Student: The target is a putative odorant-binding protein from Triatominae: MYLLCFIFTLICTFLSTNSTLVNKNLTKQELEDLEMTAMEECRIKFNIDEKIIDDYFNESTTLPVTQDFKCMLTCQDERLGYVNNQVINWDLMRVAQNIYYQDYDNVEKYVEVVDNCEKNGITENEDTCDISFQITECFRKQYIEQGLEW

The starting minibinder is: ETVEELFNKLSPGQQKQIRLKMRRIVASDEDDEDEDEIIETLEMLGEALYIILKHGKEKGLTPQQKVEKLKKSKKVYKESKTPEEFEKKLLQ

Where do they meet?

Tutor: Binder helices 1 and 3 lie against a hydrophobic stretch of the target, from Y2 to I11. Helix 2 reaches that stretch too, along with the target's acidic E32, D33, E40, E50 and D54 and aromatic F57, Y100 and W150. All structures and binding outcomes here are predicted rather than measured.

Student: Binder F7 rests on target F6 and L10, and binder K16 on target F57 and Y100. How would F7->A/K16->A change the interaction?

Tutor: It is predicted to weaken it greatly, leaving no reliable pose. Alanine probably removes useful packing, though either change could be responsible.

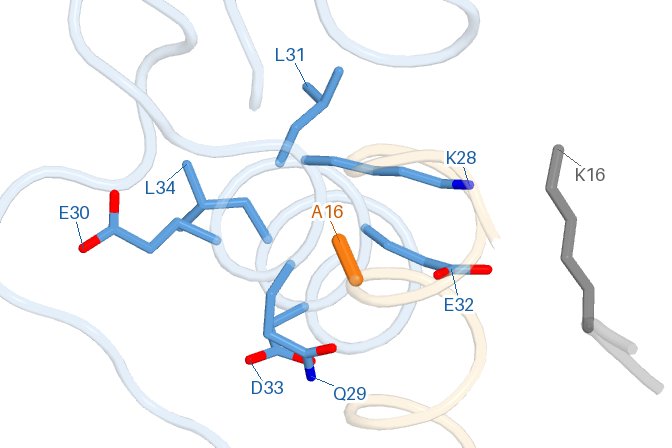
K16->A laid onto the earlier pose near target K28 to L34, with the old side chain gray, the new one orange and target residues blue. Only one of the repeated predictions is pictured each time, with dashes for its possible hydrogen bonds; the discussion ignores those that don't recur across predictions.

Student: Binder P12 touches target E149 and W150. With F7's ring also altered, does F7->Y/P12->N give better affinity than the running best?

Tutor: No, predicted affinity is about equal, so the start stays. Y7 keeps phenylalanine's partners. N12 hydrogen-bonds to target K28, Y100, Y104 and W150, mostly through backbone atoms, but these extra bonds bring no evident gain.

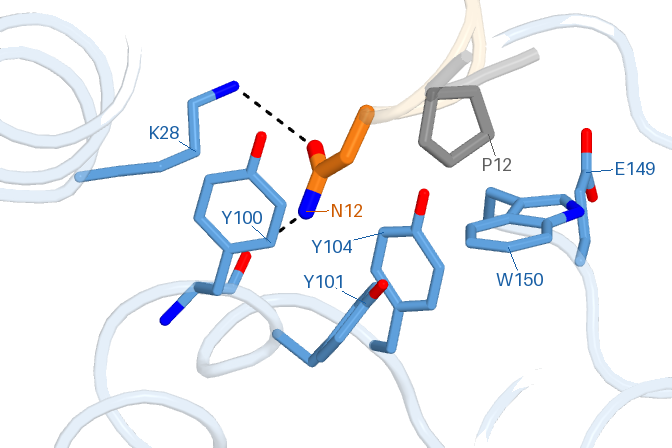
P12->N with target K28, Y100, Y101, Y104, E149 and W150.

Student: Binder R24 forms salt bridges with target E40 and E50, while binder L45 grazes target I11. Following R24->K/L45->P, how does binding compare?

Tutor: The design is expected to bind far worse, with no dependable placement. Lysine keeps the charge, so proline disrupting helix 3 is the likelier cause, although the two aren't separated.

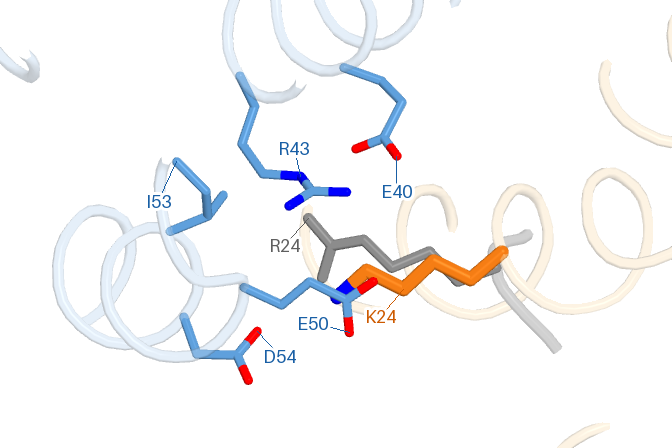
R24->K with target E40, R43 and E50.

Student: Binder I39, in helix 3, only brushes target L4. How would I39->Y change the interaction?

Tutor: By prediction, it likely wouldn't. Tyrosine sits more fully against L4, but that contact seems to add little, and the change is not kept.

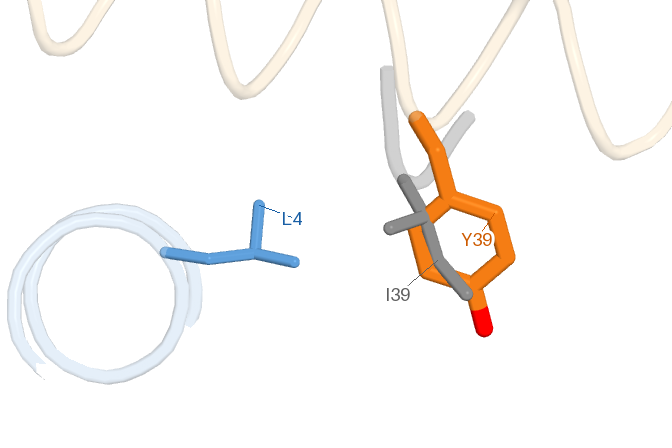
I39->Y with target L4.

Student: Binder G13 shares a backbone hydrogen bond with target W150, and K16 still meets target F57 and Y100. Does G13->Q/K16->R improve affinity?

Tutor: No, computed affinity is poorer. Q13 keeps the bond and leans on W150, while R16 forms salt bridges with target E32 and E35. However, binder P12 leaves target E149 and W150, and binder R23 loses its bond to target T37. These contacts don't clearly explain the decline.

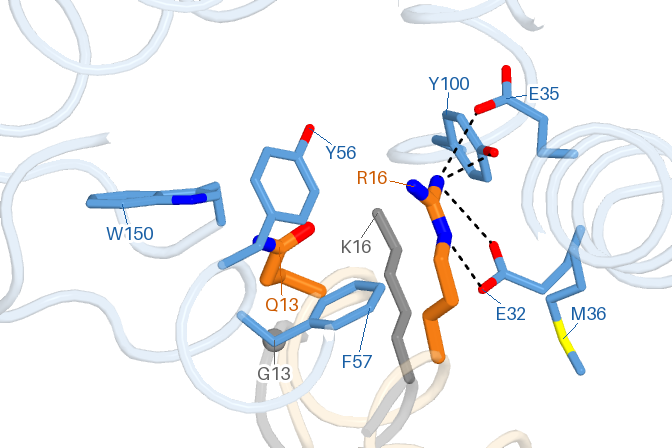
G13->Q/K16->R with target E32, E35, F57, Y100 and W150.

Student: Following K16->F alone, replacing that same lysine, how does the design compare with the running best?

Tutor: It is modelled to bind comparably and is not adopted. The ring trades target F57 and Y100 for E32, E35, M36 and M39, suggesting that packing can stand in for positive charge here.

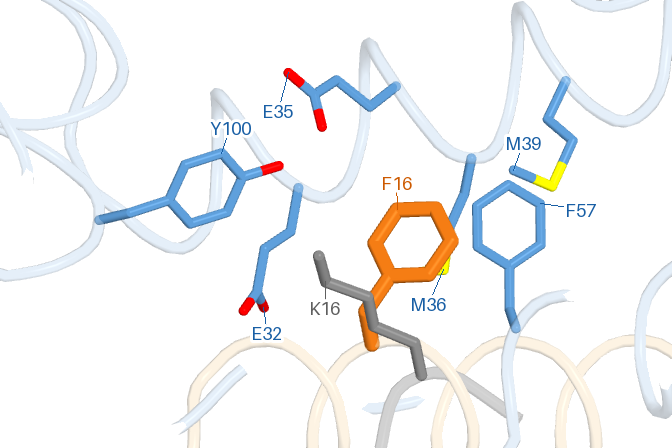
K16->F with target E32, E35, M36, M39, F57 and Y100.

Student: Binder R19 pairs with target E32 and D33, touches M36 and hydrogen-bonds to L10's backbone. What would R19->P do?

Tutor: It would sharply weaken predicted binding, and no convincing complex emerges. Proline cannot make those salt bridges and may also distort helix 2.

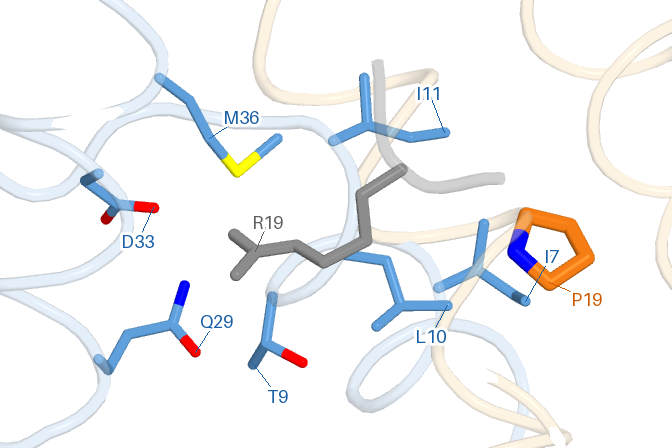
R19->P laid onto the earlier pose near target L10, D33 and M36.

Student: Does R19->V, at that same junction of target L10, E32 and D33, give better affinity?

Tutor: No, expected affinity is far poorer, again without a trustworthy pose. Valine retains the backbone NH that proline lacks, so losing arginine's reach and charge is a plausible shared cause.

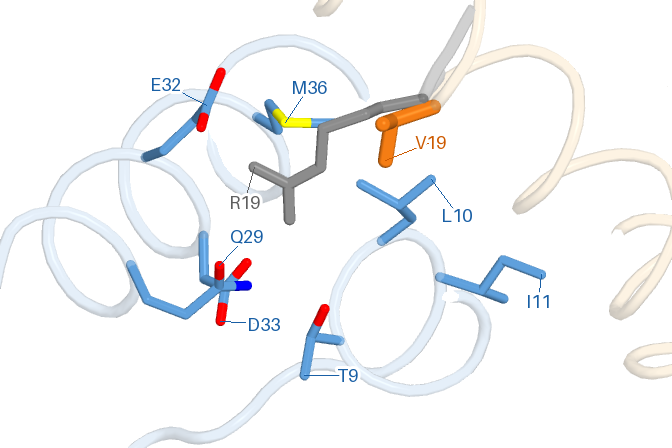
R19->V laid onto the earlier pose near target L10, E32 and D33.

Student: Binder Q17 touches and hydrogen-bonds to target D54. Following Q17->H, how does binding compare?

Tutor: The design is predicted to bind better and becomes the running best. Histidine keeps the D54 bond and adds contact with target F57, probably because its compact ring offers both polar atoms and a flat face. Binder K16 also gains a salt bridge to target E35.

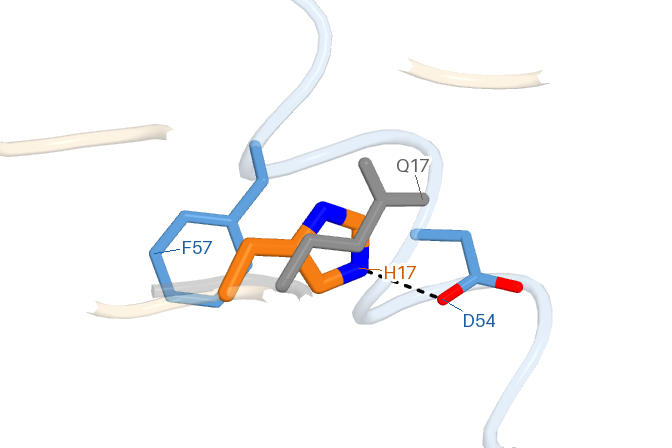
Q17->H with target D54 and F57.

Student: Binder R23 lies on target I11 and M36, pairs with D33 and bonds to T37. Binder V26 also touches I11. How would R23->G/V26->W change the interaction?

Tutor: It would weaken it in the model. W26 still meets target I11, but G23 scarcely reaches I11 and F14. Losing arginine's polar contacts and putting flexible glycine in a helix may both hurt, though tryptophan could contribute.

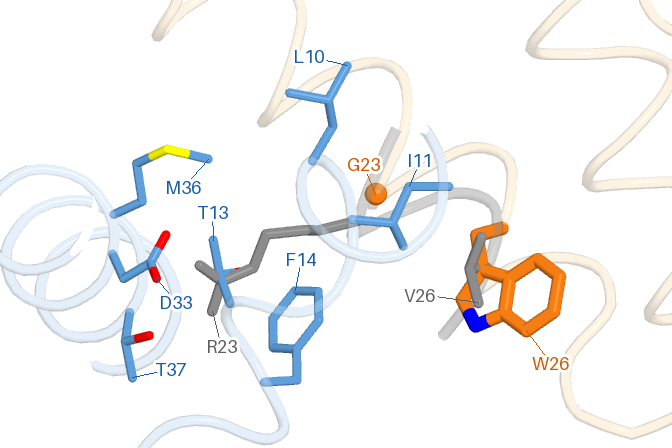
R23->G/V26->W with target I11, F14, D33, M36 and T37.

Student: Binder R19 pairs with target E32 and D33, and binder R24 with target E40 and E50. Does R19->I/R24->F improve affinity?

Tutor: No, predicted affinity is far poorer, and the binder finds no clear position. Hydrophobic replacements presumably leave both acidic patches short of partners.

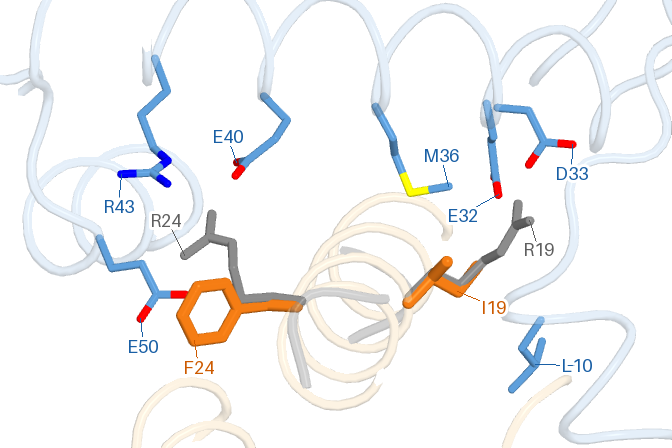
R19->I/R24->F laid onto the earlier pose near target E32, D33, E40 and E50.

Student: Binder F7 covers target F6 and L10, and binder L20 covers target M36 and F57. Following F7->L/L20->D, how does the design compare?

Tutor: It is computed to bind far worse, with no settled pose. Aspartate likely fits badly on a nonpolar patch flanked by acids, but the smaller residue at position 7 may matter too.

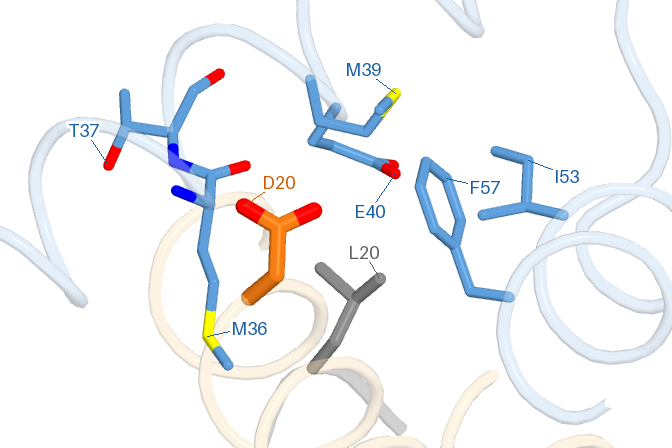
L20->D with target M36, E40, I53 and F57.

Student: Binder H17 bonds to target D54 and touches F57. How would H17->W change the interaction?

Tutor: It is predicted to weaken it. Tryptophan keeps both partners and adds target M36 and I53, yet binder S11 loses target E149 and W150, and binder K16 loses F57. The larger ring may unsettle its neighbours.

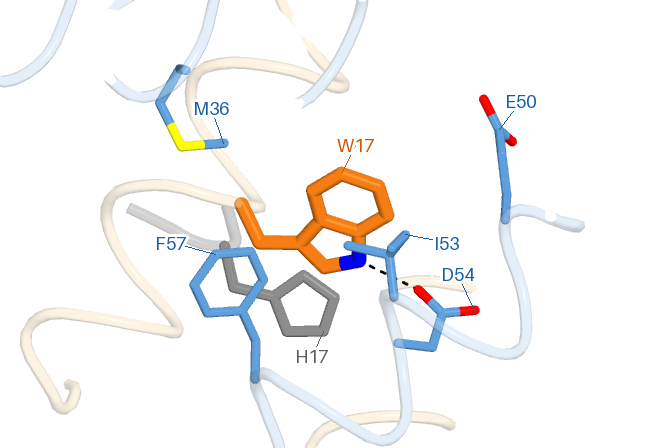
H17->W with target M36, I53, D54 and F57.

Student: Returning to the arginines facing target E32, D33, E40 and E50, does R19->M/R24->Y give better affinity?

Tutor: No, modelled affinity is far poorer, with no credible complex. Methionine offers length and tyrosine a hydroxyl, but neither supplies the positive charge these acids appear to favor.

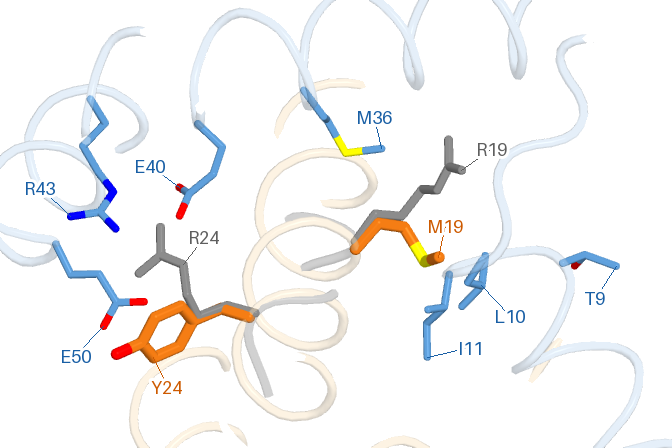
R19->M/R24->Y laid onto the earlier pose near target L10, M36, E40 and E50.

Student: Binder M22 nestles among target I7, L10 and I11. Following M22->H, how does binding compare?

Tutor: It is expected to be far worse, and the binder cannot be placed reliably. A polar ring probably gives up water here without finding hydrogen-bond partners among those aliphatic side chains.

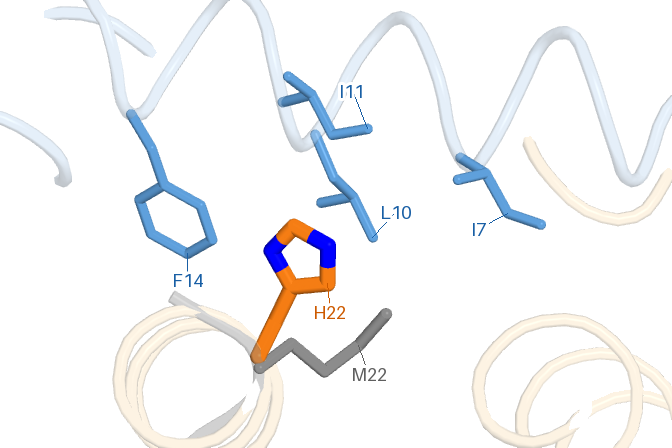
M22->H with target I7, L10, I11 and F14.

Student: Binder G13 has just its backbone bond to target W150. How would G13->N change the interaction?

Tutor: It would strengthen predicted binding, so N13 joins H17 in the running best. Asparagine lies against target F57 and W150 and bonds to W150's backbone, while binder Q14 gains a bond to target E149. A short polar side chain seems to fill space that glycine leaves empty.

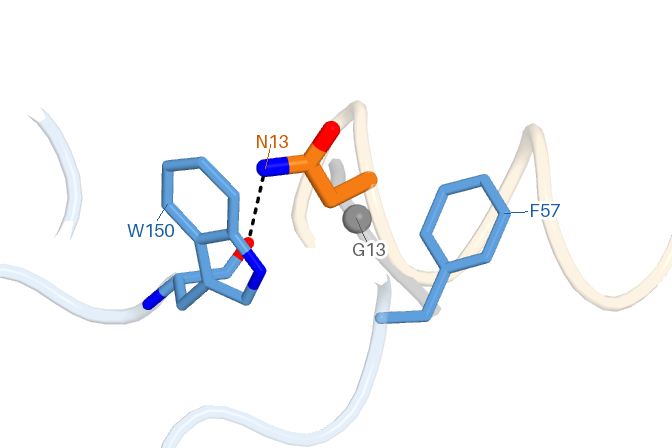
G13->N with target F57 and W150.

Student: Binder M22 contacts target I7, L10 and I11, and binder L42 contacts target L4 and I7. Does M22->F/L42->F improve affinity?

Tutor: No, computed affinity is about equal, and neither change is kept. F22 loses target I7, while F42 adds target F8 and I11. This surface apparently tolerates larger hydrophobic residues without rewarding them.

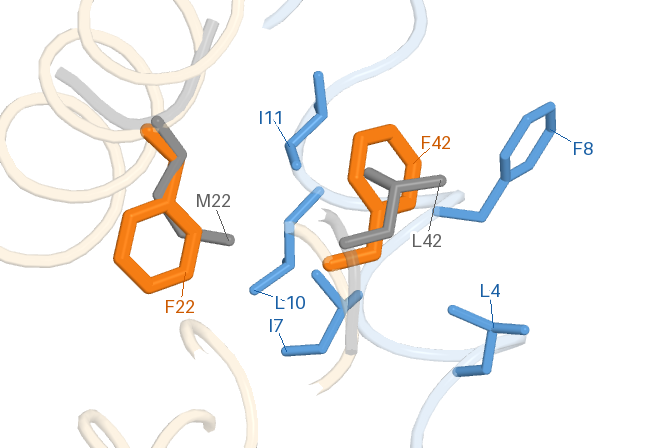
M22->F/L42->F with target L4, I7, F8, L10 and I11.

Student: Binder Q15 skims target K28 and E32, and binder L20 sits on target M36 and F57. Following Q15->N/L20->W, how does the design compare?

Tutor: It is predicted to bind better, and both changes are kept. N15 hydrogen-bonds to target E32. W20 spans target M36, E50 and I53 and bonds to E40. An indole, with its broad face and NH donor, plausibly suits this mixed surface, but neither change can take sole credit.

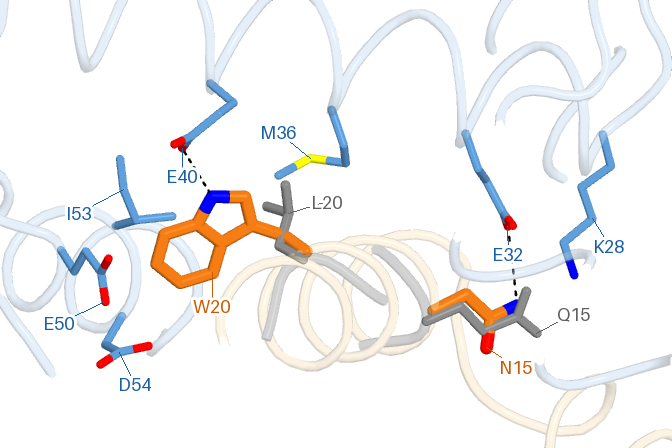
Q15->N/L20->W with target E32, M36, E40, E50 and I53.

Student: Which design is best overall?

Tutor: The one carrying G13->N/Q15->N/Q17->H/L20->W: ETVEELFNKLSPNQNKHIRWKMRRIVASDEDDEDEDEIIETLEMLGEALYIILKHGKEKGLTPQQKVEKLKKSKKVYKESKTPEEFEKKLLQ

It is predicted to bind far better than the start, with a confidently modelled interface.

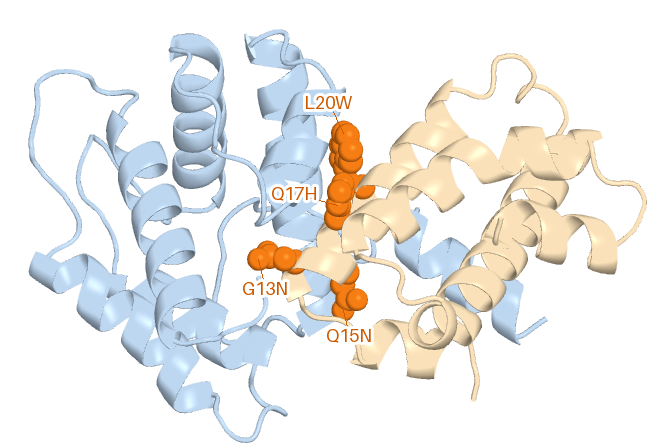
The final complex, with the target pale blue, the binder pale orange and side chains that differ from the start as orange spheres.

Student: What does this target want from a binder?

Tutor: The predictions favor an intact helix 2 presenting positive charge to the target's acids. The case is clearest for binder R19, while support for R23 and R24 comes from paired changes. They also favor compact hydrogen-bonding residues, binder N13 by target W150 and H17 by target D54 and F57, plus the binder pair N15 and W20.

Against the target's hydrophobic stretch, they favor keeping nonpolar or aromatic packing at binder positions 7, 22 and 42. Position 16 accepts lysine or phenylalanine. They argue against replacing R19, histidine at 22 and tryptophan at 17 and, less directly, against aspartate at 20, glycine at 23, proline in mid-helix and trimming both 7 and 16 to alanine. Extra contacts alone do not ensure better predicted binding.